The starting design was a 74-residue helical minibinder against a bacterial carboxymuconolactone decarboxylase family protein. All structures and binding outcomes described here were computed, and none was measured in an assay.

Target sequence: MGSAYKPFSEAELERGRAMFLRIFGPDYGAELCEQLDQNDFNRQLMTRIAPEVWDQEVVDLKTMILCAIGIVTAARHDVGYFVRAGIHHGITREEMEAVIMLAGLEAGFPSAGEARRRLDEAYAAHQIMLDRLESDP

Starting design: MSRSFMRAYSGDGDEWFKSVFSDYLLGEYGLEPSDEQLDEIADEYLGYSYNNPEESFADAMSKFLKPVAERLRQ

Here is the predicted structure of the unmutated complex.
Amino acid sequence: MGSAYKPFSEAELERGRAMFLRIFGPDYGAELCEQLDQNDFNRQLMTRIAPEVWDQEVVDLKTMILCAIGIVTAARHDVGYFVRAGIHHGITREEMEAVIMLAGLEAGFPSAGEARRRLDEAYAAHQIMLDRLESDP
Amino acid sequence: MSRSFMRAYSGDGDEWFKSVFSDYLLGEYGLEPSDEQLDEIADEYLGYSYNNPEESFADAMSKFLKPVAERLRQ
Repeated sequence: MGSAYKPFSEAELERGRAMFLRIFGPDYGAELCEQLDQNDFNRQLMTRIAPEVWDQEVVDLKTMILCAIGIVTAARHDVGYFVRAGIHHGITREEMEAVIMLAGLEAGFPSAGEARRRLDEAYAAHQIMLDRLESDP
Repeated sequence: MSRSFMRAYSGDGDEWFKSVFSDYLLGEYGLEPSDEQLDEIADEYLGYSYNNPEESFADAMSKFLKPVAERLRQ
């Protein structure tokens, strides 16, 4: 640790990492954790704030992921990372498209069109990852 | 929802905190700090959060930002 403050314990970092691997899978989740482990602001998000929201059992994880797809679609942000989480958890393309179309109805259909393009891109990115993993064994 | 969790994945975690604090200060106190003030507030929050590790973010944010808001009104 290089700062004057005592930053995050190894246990806190592992808890945040484990949550991301659970949501996004071991490969894509590790990639996201590496991006977040770049400064103390990102580490705060990964280790404390995100787990406060996601580490709960009131709403099952598949439902949370579908909610996130709807929220991100409505906000017109890239849904791709939650589409990849959905693929990891066995959520079908049809299920994710239904949530995207709901967001389009409630927040504007241009958002749904943009999200459907990102959905196609996320499936392609996921396949590239699978092809790479196959080539490595 | 103009500010999503996934914006932080770009390595812009400080911008995520600044946006959250900006929204809170506007909504709760009617205050609009400058970008430079938000930089300072975000840095102060790291220290606050470090010293209050068991506090939830929602509770920490409200307790932390109350004296900040009082300072900004001066």

The binder lay across a mostly helical site. In its first helix, R7 rested on target H77, and Y9 on target F20 and Y81. Its second helix set D14, W16 and F17 against target F41, Q44, L45 and I49, while the backbone of G13 hydrogen-bonded to target N42. In its third helix, A42 and L46 also met target F41, S49 bonded to target Q44 and R48, and Y50 lay along the target's Y5–P7 loop. Its fourth helix brought F57 to target I49 and E52.

## Design 1: Y9L+Y50R

The binder bearing Y9L+Y50R was predicted to engage the target far more tightly than the starting design. Leucine kept target F20 and exchanged Y81 for the aliphatic L45 and M46. Arginine lay against target Y5 and F8, hydrogen-bonded to the backbone of K6 and P7, and formed a salt bridge with E12. Both looked well matched to their surroundings, though their contributions could not be separated. This design became the template, the best so far and the basis for further substitutions.

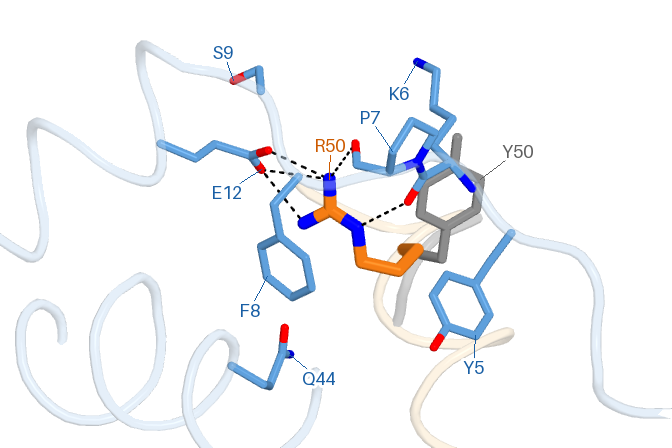
Y50R beside target Y5–S9, E12 and Q44, with the old side chain gray, the new one orange and target residues blue. The close-ups each come from a single predicted structure, whose polar contacts are dashed; a bond that most other predictions lack is treated as absent in the text.

## Design 2: D14K

Versus the template, the D14K variant was predicted to be the stronger binder. This second-helix position touched target F41 before and after, and binder L9 gained target Q35. Lysine's longer hydrocarbon stem may have suited the ring better than a carboxylate did, and its charge may have suited the neighboring target D40, although no salt bridge appeared. D14K was carried forward.

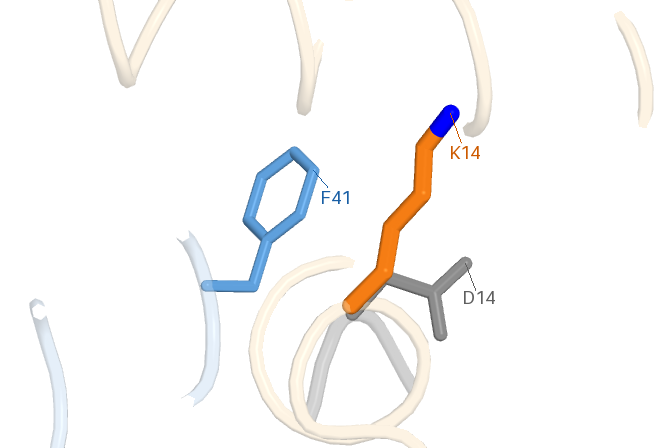
D14K beside target F41.

## Design 3: M6I+S10T+L46I+R50M

M6I+S10T+L46I+R50M amounted to a large downgrade in predicted binding. Binder M50 still lay on the target loop but could make neither arginine's hydrogen bonds nor its salt bridge, a plausible cause that was not isolated. Binder I6 lost target L32, T10 gained a hydrogen bond to target Y81, and I46 kept leucine's partners. The template stayed.

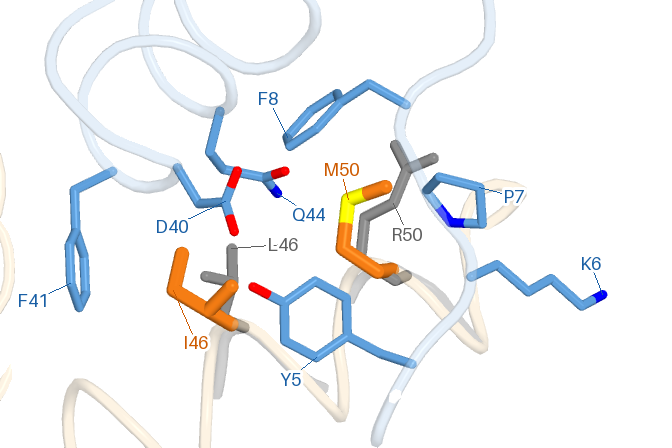
R50M and L46I with target Y5–F8, D40, F41 and Q44.

## Design 4: R7S

The prediction was that R7S weakened binding. In the first helix, arginine had only grazed target Y81, and serine made no lasting contact. Nearby, binder M6 lost target L32 and binder L9 traded target Q35 and M46 for L36, while binder S4 gained a backbone bond to target H77. The cost may therefore have been indirect, through the seating of the helix in this template. The design was set aside.

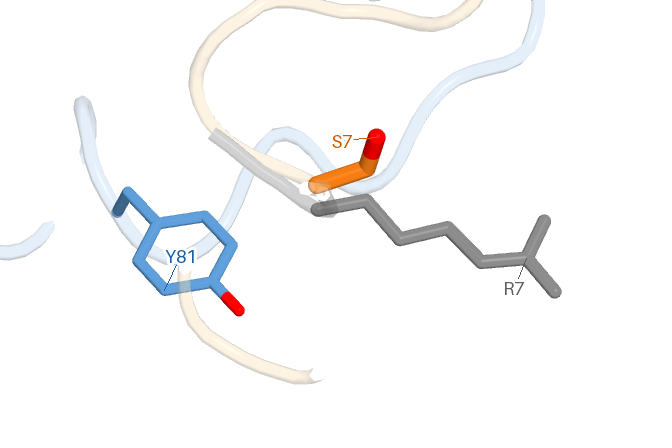
R7S near target Y81.

## Design 5: M6F+D43E+G47Q+S49E

The M6F+D43E+G47Q+S49E variant was expected to bind much less strongly. Binder F6 reached target F20 but gave up L32, while binder E43 and Q47 settled on target F41 and Y5, respectively. Binder E49 kept a hydrogen bond to target Q44 but lost serine's bonds to R48, despite the complementary charge. Binder F5 and L9 also shed hydrophobic partners. These losses may have outweighed the gains, and nothing was kept.

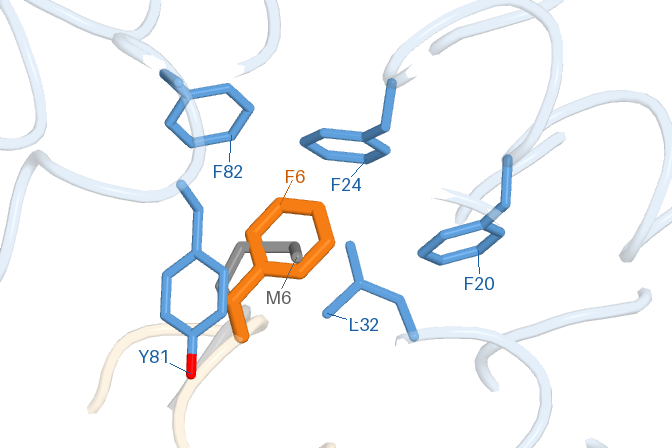
M6F among target F20, F24, L32, Y81 and F82.

## Design 6: D12R+G13A+F17M+E54L

Once D12R+G13A+F17M+E54L was made, the modelled interaction was severely undermined. The binder could not be placed reliably, so its new contacts were unknown. In the template, loop residues D12 and E54 had made little or no contact, whereas G13 had bonded to target N42 and F17 had spanned target F41, Q44, L45 and I49. That made the two second-helix substitutions the likelier causes. The template was retained.

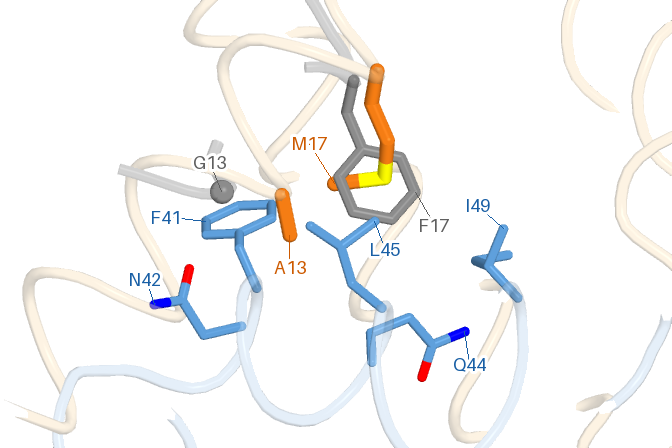
F17M and G13A laid onto the template's pose, with target F41, N42, Q44, L45 and I49.

## Design 7: S4Q+F5M+K14F+A42M

With S4Q+F5M+K14F+A42M, the binder was predicted to hold the target far less tightly than the template did. Binder F5 had covered target L45, I49 and A50, but methionine made only a backbone bond to target H77, which binder Q4 had left. Binder M6 also lost target F24, L32 and Y81, suggesting that the first helix had slipped from its hydrophobic seat. Binder F14 and M42 stayed on target F41. None of the substitutions was kept.

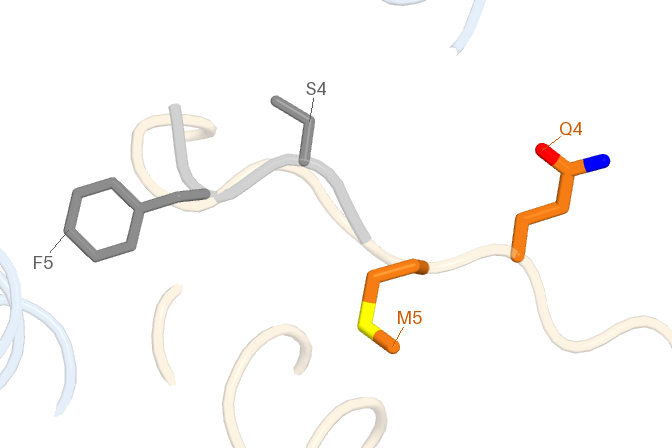
F5M and S4Q, with the template laid onto the new pose and no target residue close enough to be drawn.

## Design 8: R3V+R7S+S10M+E55L

Compared with the template, R3V+R7S+S10M+E55L gave the stronger predicted binder. Binder S10 had only skimmed the surface, whereas methionine's long, flexible side chain reached target L32, Q35 and Y81, and binder M6 gained target F20. Binder V3 and S7 remained marginal, and L55 kept a backbone bond to target R48. S10M was the most plausible contributor, especially as R7S alone had been unfavorable, but it was not tested separately. All four substitutions entered the template.

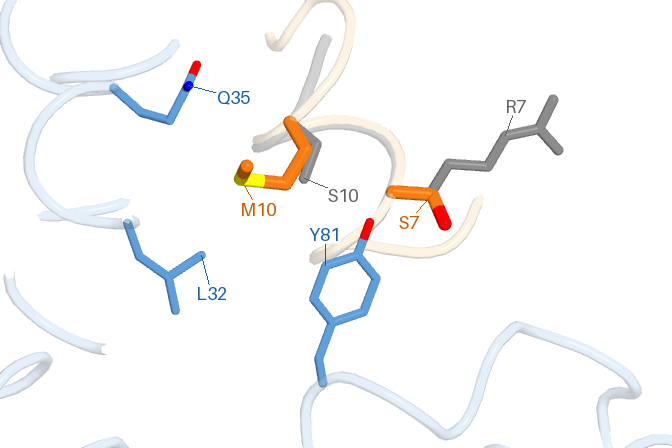
S10M and R7S with target L32, Q35 and Y81.

## Design 9: S4T+K14R+W16R+A42V

S4T+K14R+W16R+A42V was a steep step down in computed binding. In the second helix, tryptophan had covered target L45 and I49, while arginine found no stable partner, consistent with a charged group being a poor match for that nonpolar patch. Binder T4 loosened from target H77, and binder R14 and V42 remained on target F41. W16R was the leading suspect, though unproven, and the template stood.

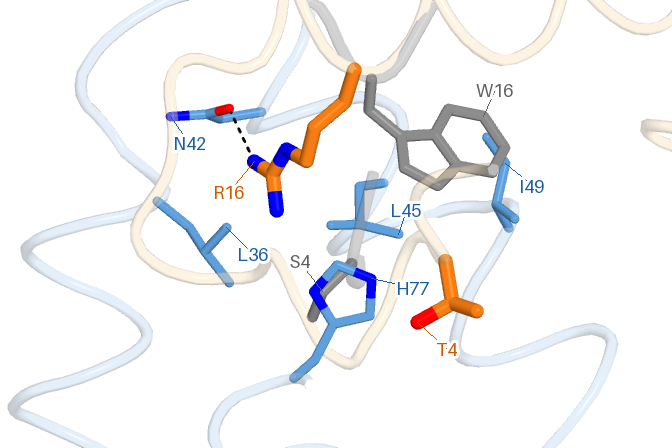
W16R and S4T with target L36, N42, L45, I49 and H77.

## Design 10: L46W

L46W was expected to weaken binding. In the third helix, tryptophan retained leucine's contacts with target Y5, D40, F41 and Q44 and added F8. The contacts did not explain the decline, although the bulky ring may have fitted this space less comfortably. Leucine was kept.

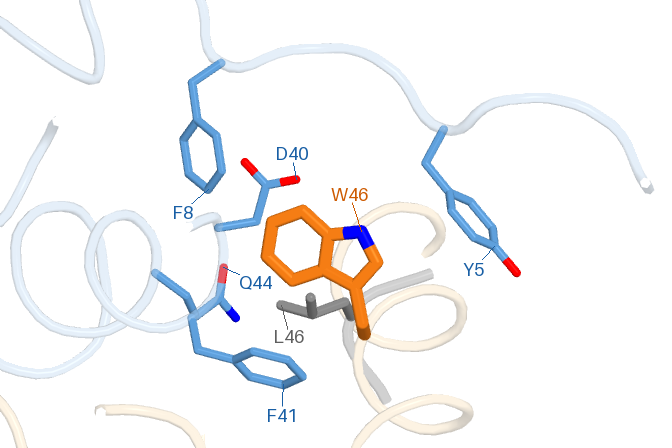
L46W among target Y5, F8, D40, F41 and Q44.

## Design 11: M10T+G13T

The M10T+G13T variant bound less strongly in the prediction. Binder T10 hydrogen-bonded to target Y81 but no longer reached L32 or Q35. Binder T13 placed a side chain against target F41, N42 and L45, with a hydrogen bond to N42. Meanwhile, binder L9 and F17 both lost target L45, so T13 may have displaced its neighbors. Either substitution could have carried the cost, and neither was adopted.

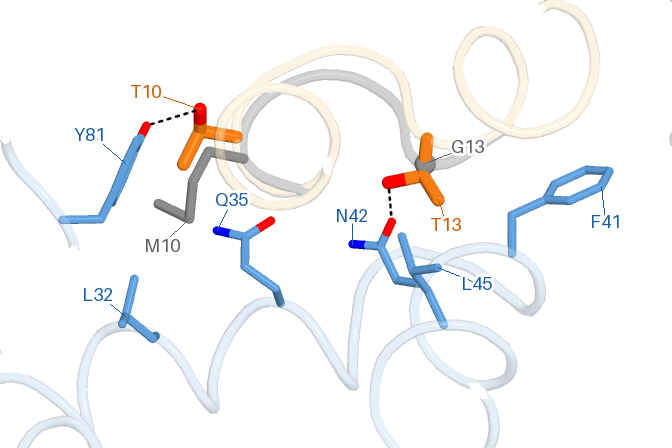
G13T and M10T with target L32, Q35, F41, N42, L45 and Y81.

## Design 12: L9F+K14F+F17L+L46F

After L9F+K14F+F17L+L46F, the computed interaction was greatly weakened. Binder F9 kept target F20 and L45 and gained L36, but lost Q35, N42 and M46. Binder L17 only brushed target F41, where phenylalanine had also covered Q44, L45 and I49. Binder F14 stayed on target F41, and F46 added target F8. Aromatic rings added elsewhere apparently did not make up for the lost packing, and the template was unchanged.

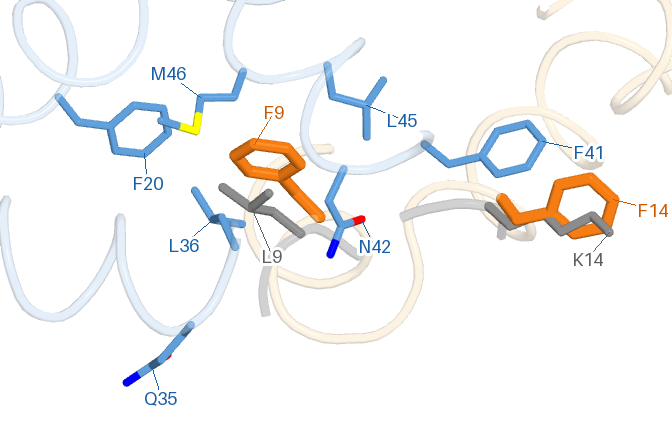
L9F and K14F with target F20, Q35, L36, F41, N42, L45 and M46.

## Design 13: M6F+M10A+K14F+Y45F

The binder carrying M6F+M10A+K14F+Y45F was modelled as engaging the target much less tightly. Binder F6 and F14 kept their predecessors' partners, and F45 lost only a glancing contact with target Q44. Binder A10 gave up target L32 and Q35 and scarcely reached Y81, while binder L9 lost target Q35, N42 and M46. Thinner packing along the first helix was a plausible explanation. The design was dropped.

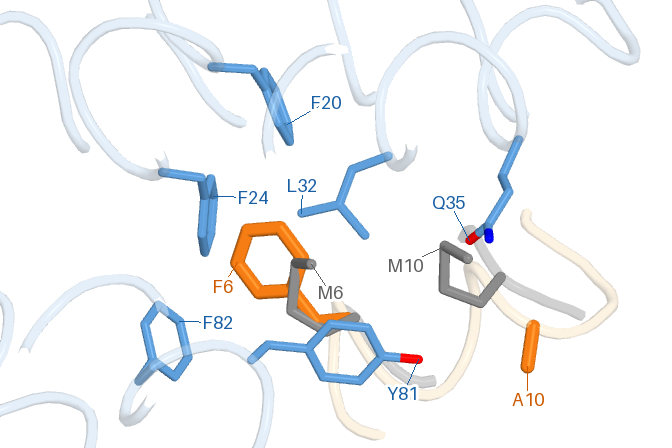
M6F and M10A with target F20, F24, L32, Q35, Y81 and F82.

## Design 14: D43F

Against the template, the D43F variant was predicted to be about as good a binder. In the third helix, aspartate had hardly reached target F41, and phenylalanine rested against it. The added contact brought no clear benefit, perhaps because it lay at the rim of the interface. The template kept D43.

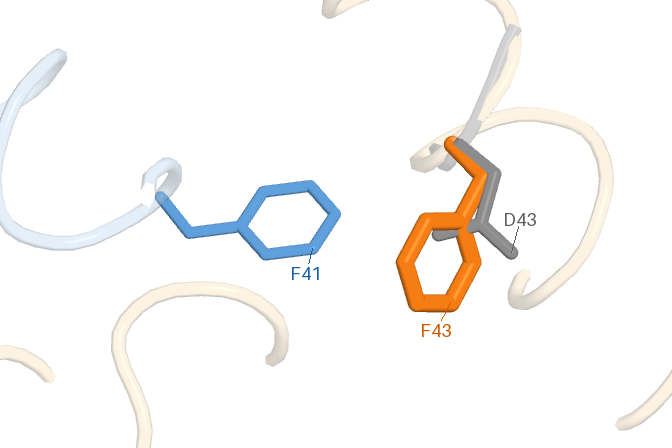
D43F beside target F41.

## Design 15: A42Y+N52Y

A42Y+N52Y came out as a major downgrade to predicted binding. Binder Y42 still met target F41, and Y52, in a loop, kept the backbone bond to target R48. Farther off, binder L9 lost its packing against target Q35 and N42 and, with binder M10, picked up target L36. A large ring in place of alanine may have nudged the binder, but the contacts gave no clear cause. The template stayed.

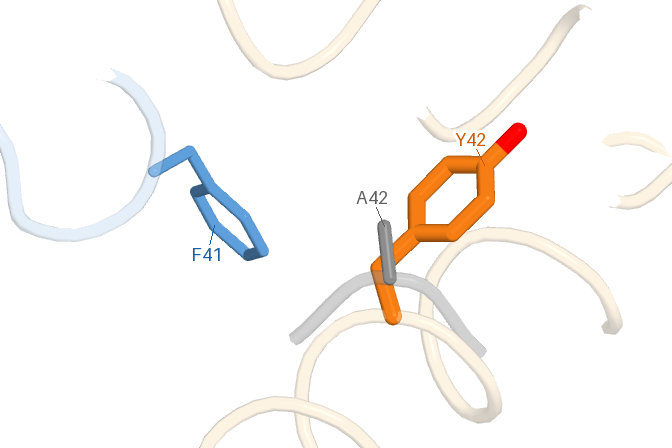
A42Y beside target F41.

## Design 16: F5D+M6L+F17W+P53Y

F5D+M6L+F17W+P53Y was predicted to weaken binding sharply. Binder D5 abandoned target L45, I49 and A50, as might be expected of a carboxylate facing nonpolar residues. Binder L6 only grazed target Y81, where methionine had touched the whole aromatic cluster, and binder L9 lost target F20 and Q35. Binder W17 gained a hydrogen bond to the backbone of target F41 but lost L45, while binder Y53 stayed marginal. The first helix seemed to have lost much of its grip, and nothing was carried forward.

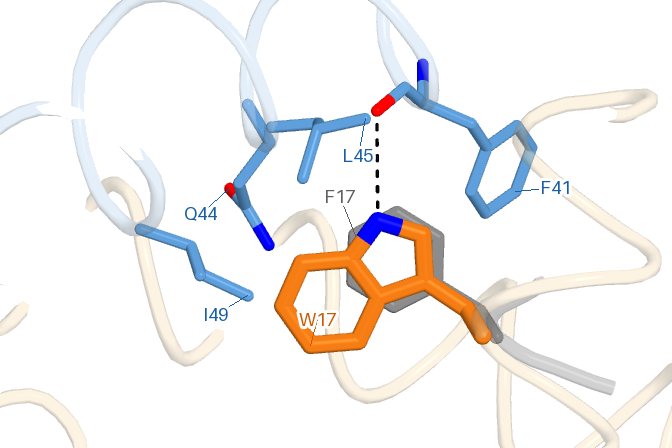
F17W with target F41, Q44, L45 and I49.

## Overall result

The best was design 8, which carried R3V+R7S+Y9L+S10M+D14K+Y50R+E55L relative to the start. It was predicted to bind far better than the starting design, with a confidently modelled interface.

Final sequence: MSVSFMSALMGDGKEWFKSVFSDYLLGEYGLEPSDEQLDEIADEYLGYSRNNPELSFADAMSKFLKPVAERLRQ

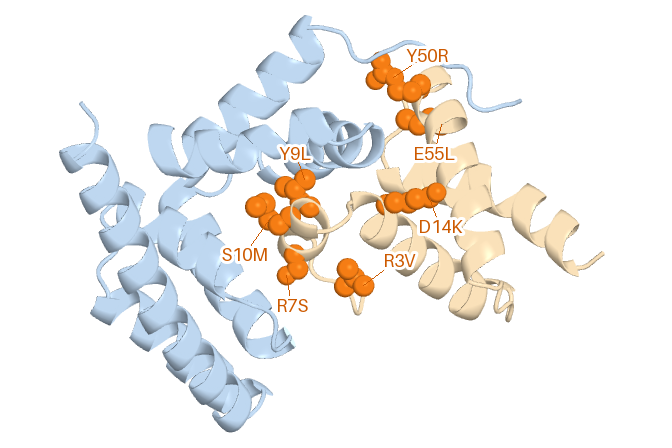
The whole final complex, with the target pale blue, the binder pale orange and side chains that differ from the start as orange spheres.

## What the predictions favored

The predictions favored a closely fitted hydrophobic face. Aromatic binder residues F5, W16 and F17 covered target L45 and I49, helped at I49 by binder F57. Binder L9 lay among target F20, L45 and M46, and flexible methionines at binder positions 6 and 10 served the target's aromatic cluster (F20, F24, Y81, F82) and nearby L32. Around target F41, the preferred binder had lysine rather than aspartate at 14, alanine at 42 and leucine at 46.

Polar contacts completed the interface. Binder R50 tied the target's N-terminal loop to its E12, binder S49 bonded to target Q44 and R48, and backbone bonds joined binder G13 to target N42 and binder N52 and L55 to target R48.

Designs fared worse with charges at binder positions 5 or 16, short side chains at 10, extra bulk at 13, 42 or 46, or replacements for F17, S49 or R50. Of these, only bulk at 46 was tested alone, so the rest remained inferences from combined substitutions. Overall, the predictions favored preserving the hydrophobic face and its polar anchors over adding large rings for extra contact.